Mutating a nanobody against a cupin domain protein

The target is an (S)-ureidoglycine aminohydrolase cupin domain-containing protein from Actinomycetota.

Target sequence: MSLIQFQDLKDMSAAVDVPIPDSNTHVRMHRLHTWDNGTSVMIVDFPPGWSRPFSGSYVCAEEFLVFEGELHMSGDVIVAGDHTWVPPNSLREGAFTPNGAHALAWFYGAPDWVRSIDEVGKISQIRTHINDVDSGPIRHEGANGIVGKTLKVSPGEYHVEQKCEIINIIERTWSLHSPGEVLNLSGQEIVRFSE

Starting nanobody, numbered sequentially along the chain: EVQLVESGGGVVQPGGSLRLSCVASRIDVSYRYMAWYRQTPGNQRDWLATILDDDSTDYADSVKGRFTVSRDNAKNTVYLQMNSLRPEDTALYYCRDLNKRYWGQGTLVTVSS

Predicted structure:
């Protein structure tokens, strides 16, 4: 059996309130999985009016995909379909969402927030909309020394050869798969490897 | 507004070489993720090569060993050196800044048999 775990990303029934340092209110968060290397994945629901107006960084890397609404961060507007890679210790400038945002996020360790702008700033966030790339890496293998990769895949048969996640942006689903299955992908999927 | 201008395309015989250039304006190519893609008519754009913020590089299997991505920070330019060209390398080649949502206009490479 190839499918290990499945989540409808719209189902927040298991979510809890989580405070975000330097923000004005809590987010709703549902942790889906944790790998032995300390990487974790979760759904994050930002309520309308959420903000963190301060600059800072997380010590760990973060990867996130907005699947509904929009999030403003560092002067950019991050919309549904945008994938963002944030290397360790990379500067994040003021973040907010007037109308709320729903995201799938990966943290590569503990998300320890540091409000300091005088050490970070050389590494910029990498942001790719799924519709701007037909195939290939959107988070490159081993980028910034962090294990794993994230790929946009073409429509058609996909042979699962190692443990991976599959995210469908349109259907708003997340699933974890073991090797041995051939899937028929629509071209709206991202495939990720965390190990 | 960021602009990426590709050049260096042309007609070349199989086995030949070309070097493509991507000159950037209003961004500094140093310490950025810069990538090359190609597209044939009626088909999807295919990723070829990326140079990462630390100058490490990554390549699609179809071009690994034949193509080399590099940058010259003094000229604010990213290069794609293409060797051992094949007819299937015929395509429109694009440079992209992965930190932003910009594509260049493309430069045409034709490998005639």
């Amino acid at each position: 059996m190839s499918l290990i775990q499945f989540q409808d990303l719209k189902d927040m029934s298991a979510a809890v309130d989580v405070p975000i340092p330097d923000s004005n209110t809590h987010v709703r968060m549902h942790r889906l999985h944790t790998w032995d290397n300390g990487t974790s994945v979760m759904i994050v629901d930002f309520p309308p009016g959420w903000s963190r107006p301060f600059s800072g960084s997380y010590v760990c890397a973060e990867e996130f995909l907005v699947f509904e609404g929009e999030l403003h961060m560092s002067g950019d507007v991050i919309v549904a379909g945008d994938h963002t890679w944030v290397p360790p210790n990379s500067l994040r400038e003021g973040a907010f969402t007037p109308n709320g945002a729903h995201a799938l996020a990966w943290f590569y360790g503990a998300p320890d927030w540091v409000r300091s702008i005088d050490e970070v700033g050389k590494i910029s966030q990498i942001r790719t909309h799924i519709n701007d790339v037909d195939s290939g890496p959107i988070r490159h293998e081993g980028a910034n020394g962090i294990v794993g990769k994230t790929l946009k895949v073409s429509p058609g048969e996909y042979h699962v050869e190692q443990k991976c996640e599959i995210i469908n942006i349109i259907e708003r689903t997340w699933s974890l798969h073991s090797p041995g299955e051939v899937l028929n992908l629509s071209g709206q999927e991202i495939v990720r490897f965390s190990e | 507004e960021v602009q990426l201008v590709e050049s260096g395309g042309g007609v070349v015989q199989p086995g030949g070489s070309l070097r493509l250039s991507c000159v950037a304006s209003r961004i500094d190519v140093s310490y950025r993720y810069m990538a090359w893609y190609r597209q044939t008519p009626g088909n999807q754009r295919d990723w070829l090569a990326t140079i990462l913020d630390d100058d490490s590089t990554d390549y699609a299997d179809s071009v690994k060993g034949r193509f080399t991505v590099s940058r010259d920070n003094a000229k604010n330019t990213v290069y794609l050196q293409m060797n051992s060209l094949r007819p299937e390398d015929t395509a429109l080649y694009y440079c992209r800044d992965l930190n932003k949502r910009y594509w260049g206009q493309g430069t045409l490479v034709t490998v005639s048999s």

All structures and binding effects described here are computed predictions, not measurements.

What does N to I at position 99, in the nanobody's CDR3, do? Predicted binding is reduced. The asparagine hydrogen-bonds to target S124 and rests against I126, while the mutant has no reliable placement. Isoleucine's side chain cannot hydrogen-bond and may suit this partly polar spot poorly. The starting design remains the incumbent, the best so far.

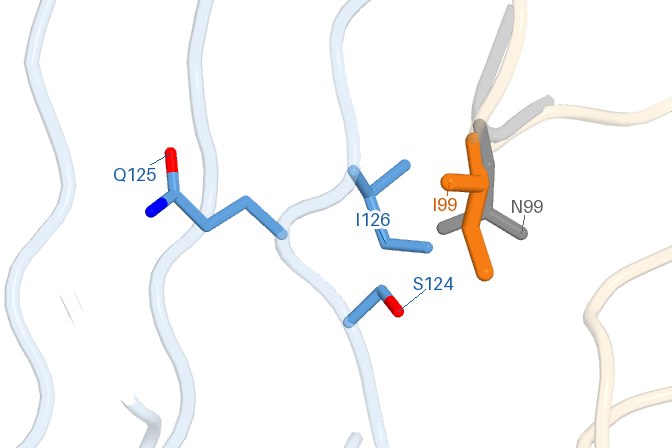
N to I at position 99 beside target S124, Q125 and I126, with the old side chain gray, the new one orange and target residues blue. Only one of the repeated predictions is pictured each time, with dashes for its possible hydrogen bonds; the text goes by what most predictions agree on, which may be fewer bonds.

How about R to W at position 101, also in CDR3? It is predicted to impair binding. The arginine forms a salt bridge with target D82 and a hydrogen bond to the backbone of V77. The mutant's position is uncertain, but tryptophan has no charge to offer D82, a plausible reason for the loss.

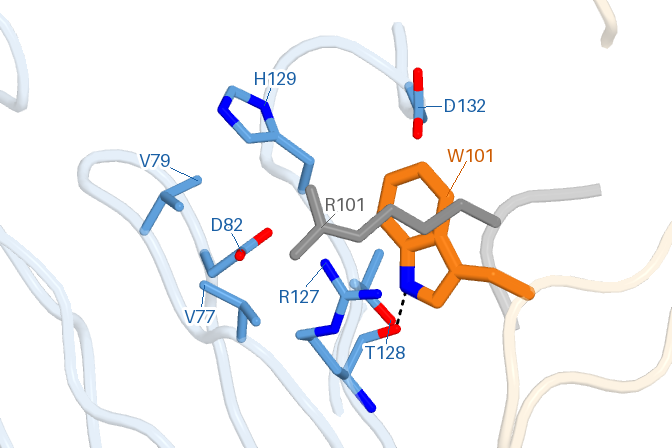
R to W at position 101, near target V77, D82 and R127.

What happens with Y to K at position 33, in CDR1? Predicted affinity is lower, and the incumbent stays. The tyrosine lies against target I126 and hydrogen-bonds to N144. No dependable pose emerges with lysine, whose charged tip may be a poor neighbor for the nonpolar I126.

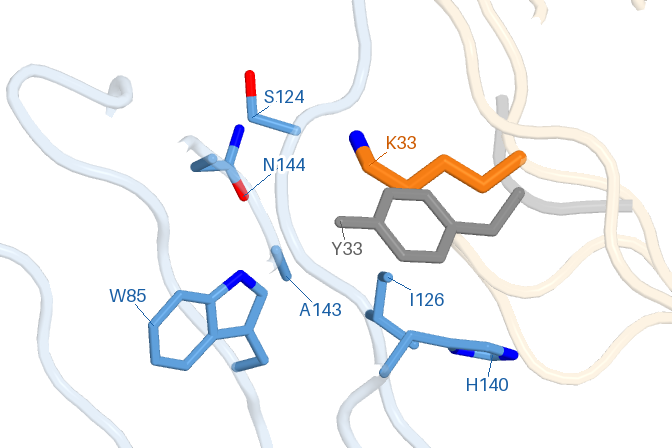
Y to K at position 33, near target I126, H140 and N144.

And R to Y at position 96, in CDR3? The mutant comes out behind in the prediction and is dropped. The arginine only grazes target R127 and T128, and the tyrosine variant cannot be placed with confidence, so the contacts do not explain this result.

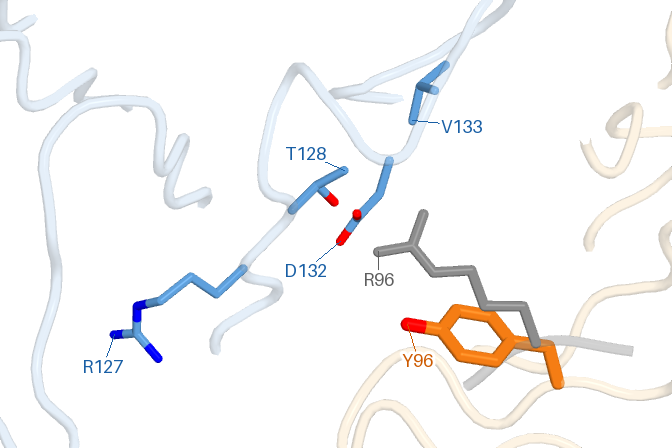
R to Y at position 96, near target R127, T128 and D132.

What does Y to V at position 33 bring? Predicted binding is improved, and this becomes the incumbent. Valine keeps the contact with target I126 but gives up the hydrogen bond to N144. Elsewhere, binder N99 trades its hydrogen bond to target S124 for simple packing. Lost bonds do not explain a gain, though a compact nonpolar side chain may sit more comfortably against I126.

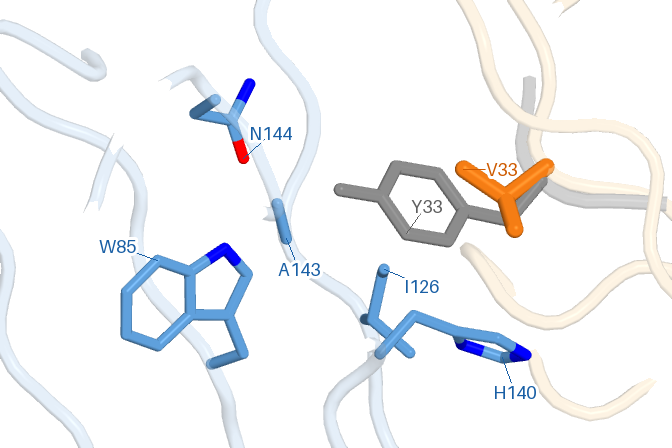
Y to V at position 33, near target I126, H140 and N144.

What follows from pairing L to T at position 52, in CDR2, with R to T at position 101? Predicted affinity is far lower. In the incumbent, the leucine leans on target H140, while the arginine pairs with D82 and lies against R127. The mutant has no trustworthy pose. Threonine is less hydrophobic than the first and lacks the charge of the second, so either mutation could be responsible.

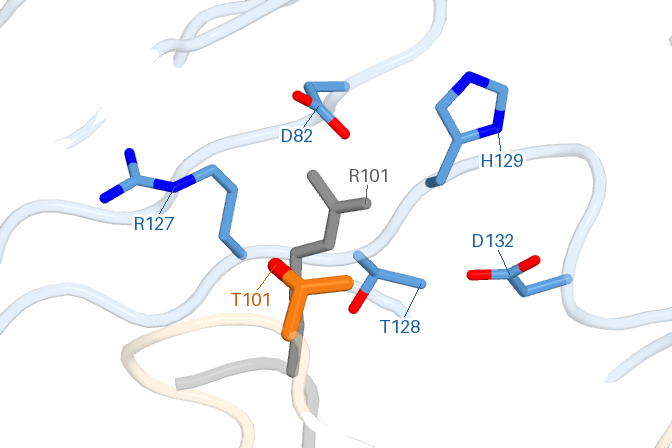
R to T at position 101, near target D82, R127 and T128.

How does L to Y at position 52 fare alone? It is predicted to impair binding severely. Leucine's contact with target H140 gives way to an unresolved arrangement. The larger, rigid tyrosine may not fit beside the histidine, and L52 is retained.

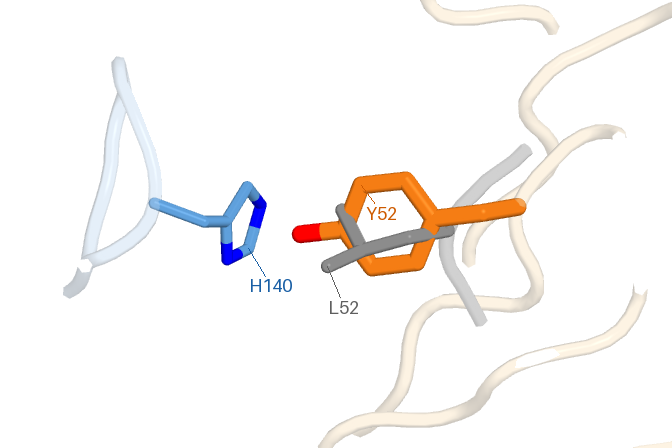
L to Y at position 52, beside target H140.

What about V to L at position 33 with D to S at position 58, in CDR2? The pair comes out far behind in the prediction, without a credible pose. The valine sits against target I126, whereas the aspartate only brushes H140. Leucine's different shape could disturb the fit at I126, but the two mutations cannot be separated here.

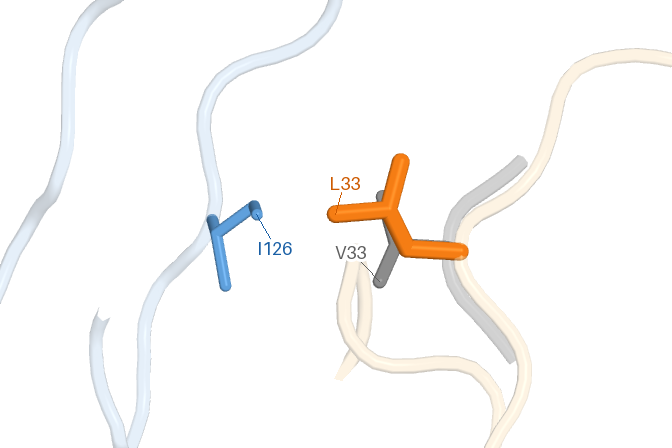
V to L at position 33, beside target I126.

What if R to Y at position 96 is combined with L to R at position 98, both in CDR3? Predicted binding is reduced. In this incumbent, binder R96 hydrogen-bonds to target T128 and the backbone of R127. Binder L98 rests on target I126 and bonds backbone to backbone with R127. The mutant's placement is unclear, but losing the arginine's bonds or putting a charge beside I126 could each loosen the hold on this target strand.

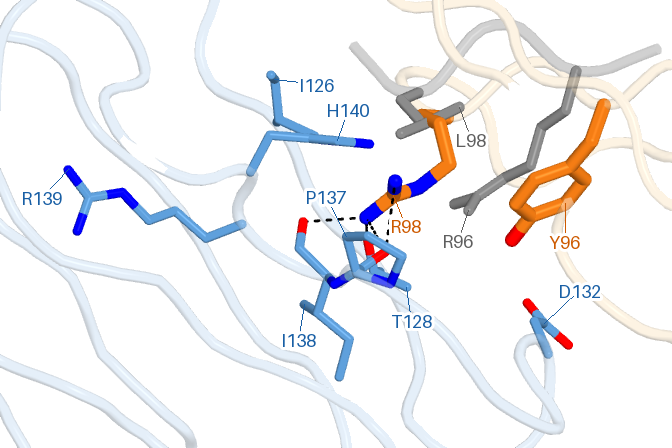
R to Y at position 96 and L to R at position 98, near target I126, T128 and H140.

What comes of D to S at position 53, in CDR2, with N to S at position 99? Predicted affinity is higher, and both mutations enter the incumbent. The aspartate was only just reaching target N144, and its replacement has no lasting contact. The asparagine lay against target S124 and bonded to the backbone of Q125, whereas serine merely skims both.

Elsewhere, binder framework residues R45 and W103 gain hydrogen bonds to target D132, while binder R96 and R101 lose packing against target T128 and R127, respectively. The smaller side chains may let the nanobody settle differently, though neither can be credited alone.

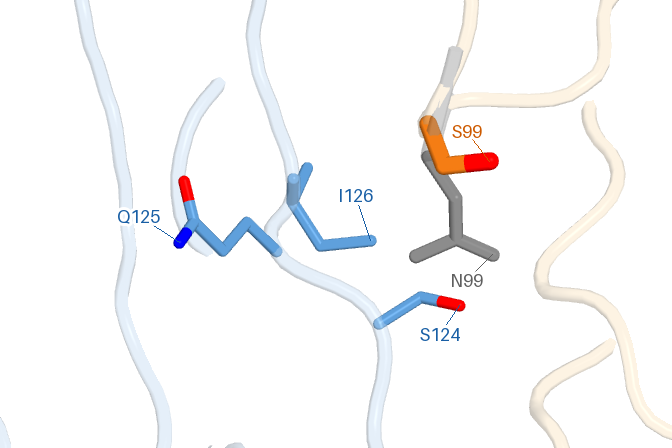
N to S at position 99, near target S124, Q125 and I126.

How do V to W at position 33 and L to E at position 98 perform together? Predicted binding is sharply reduced, and both are discarded. The two original side chains meet target I126, and the mutant finds no convincing pose. Tryptophan may crowd that nonpolar contact, and glutamate would bring a charge into it.

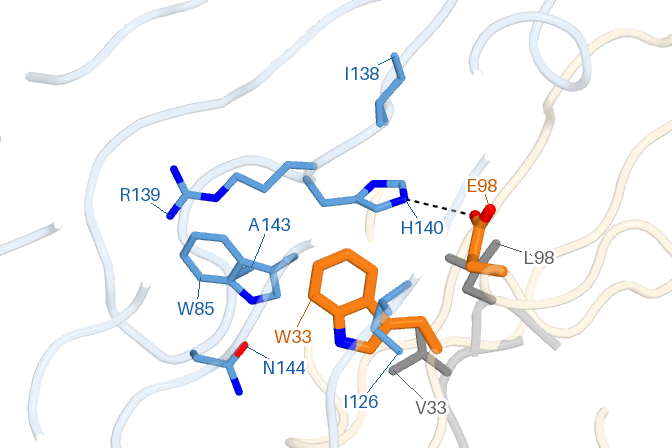
V to W at position 33 and L to E at position 98, near target I126, H140 and N144.

What is the effect of S to N at position 99 with R to L at position 101? Predicted affinity is much lower, with no well-defined complex. The serine has only faint contact with target S124 and Q125. The arginine engages target V77 and D82, despite sitting near the like-charged R127. Earlier incumbents carried N99, so losing the salt bridge is the likelier cause.

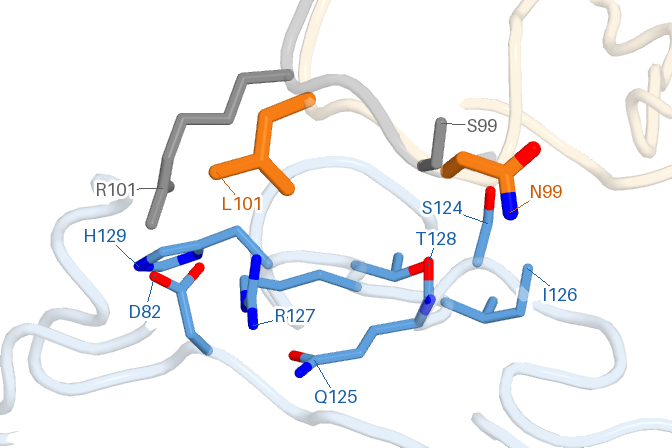
S to N at position 99 and R to L at position 101, laid onto the earlier design's pose near target D82, S124 and R127.

What about V to W at position 33 alongside D to R at position 58? This combination falls far behind in the prediction. The valine contacts target I126, the aspartate hardly meets H140, and neither replacement can be located reliably. Tryptophan's bulk is a suspect, though this trial cannot separate it from the charge reversal.

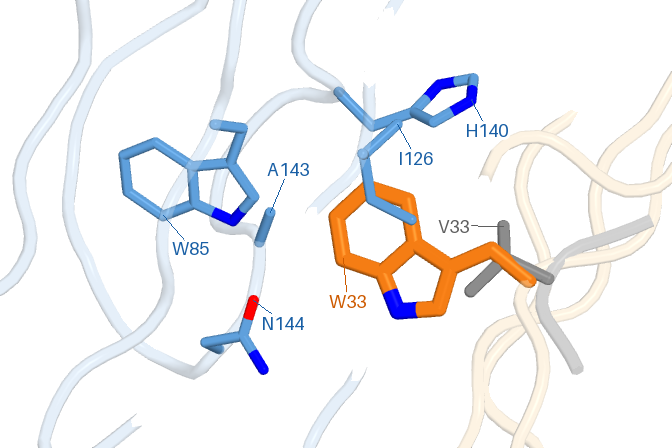
V to W at position 33, near target I126, H140 and N144.

What happens when D to R at position 58 is paired with S to D at position 53? Predicted binding is improved, making this the incumbent. The restored D53 hydrogen-bonds to target N144, where serine had no steady partner. Binder R58 goes beyond aspartate's glancing contact, lying along target H140 and bonding to the backbone of E141. Binder R96 also regains its packing against target T128.

Arginine's reach and hydrogen-bond donors seem to suit this loop, although either mutation may contribute. The result also points to tryptophan as the main problem in the previous trial.

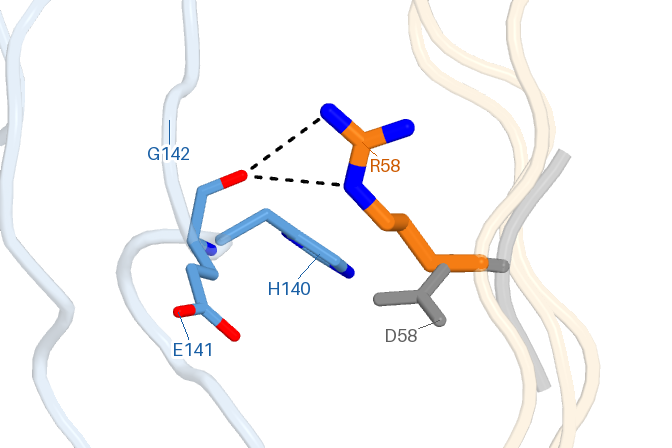
D to R at position 58, near target H140, E141 and G142.

How does V to L at position 33 do with T to S at position 50, in CDR2? Together they are predicted to impair binding greatly. The valine meets target I126, and the threonine both hydrogen-bonds to and presses against H140. The mutant's pose is uncertain. Serine keeps the hydroxyl but loses a methyl group that may help packing, while leucine again may fit poorly. The incumbent is unchanged.

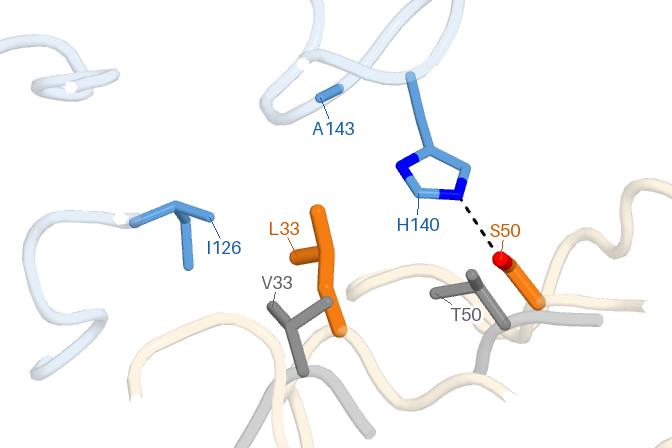
V to L at position 33 and T to S at position 50, near target I126, H140 and A143.

What does L to E at position 98 do with S to N at position 99? Predicted affinity drops steeply, and the model offers no secure placement. The leucine covers target I126 and shares a backbone bond with R127, while the serine only skims S124, Q125 and I126. A charge against I126 is the more plausible culprit, though it is not tested alone.

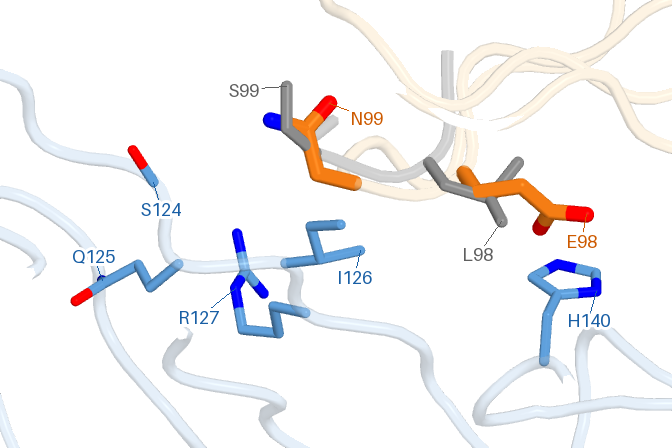
L to E at position 98 and S to N at position 99, near target S124, I126 and R127.

The best design overall carries Y to V at position 33, D to R at position 58 and N to S at position 99. It comes out far ahead of the start in the prediction, with a modelled interface of moderate confidence.

Final sequence: EVQLVESGGGVVQPGGSLRLSCVASRIDVSYRVMAWYRQTPGNQRDWLATILDDDSTRYADSVKGRFTVSRDNAKNTVYLQMNSLRPEDTALYYCRDLSKRYWGQGTLVTVSS

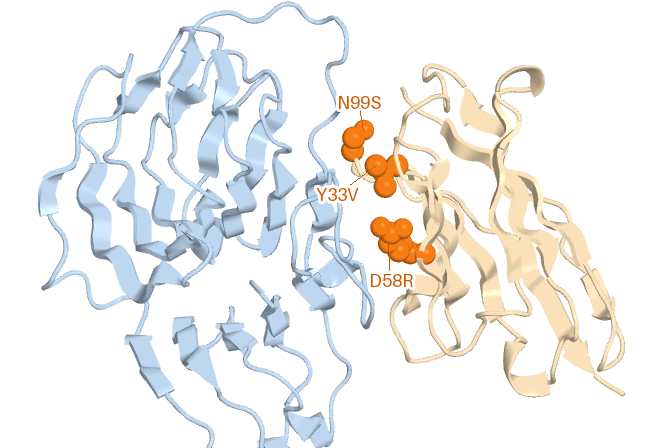
The whole final complex, with the target pale blue, the binder pale orange and side chains that differ from the start as orange spheres.

Along the target's strand from I126 to T128, the predictions favor nonpolar V33 and L98 on the binder against I126, with R96 supplying hydrogen bonds. They also favor R101, which reaches target D82 and the backbone of V77. At the target's H140 loop, the preferred binder residues are T50 and L52 for close packing, the long R58 for reaching E141, and D53 for bonding to N144. A small serine suits position 99, though it was only introduced in a pair. The binder's framework, never mutated here, completes the interface: polar Q44, R45 and D46 and aromatic Y37, W47 and W103 lie along the target from N131 to P137.

The predictions argue against charges beside target I126, tyrosine at binder position 52, isoleucine at 99, and giving up the arginine at 96 or 101. Leucine and tryptophan at position 33 also look unfavorable, although both appear only alongside other mutations.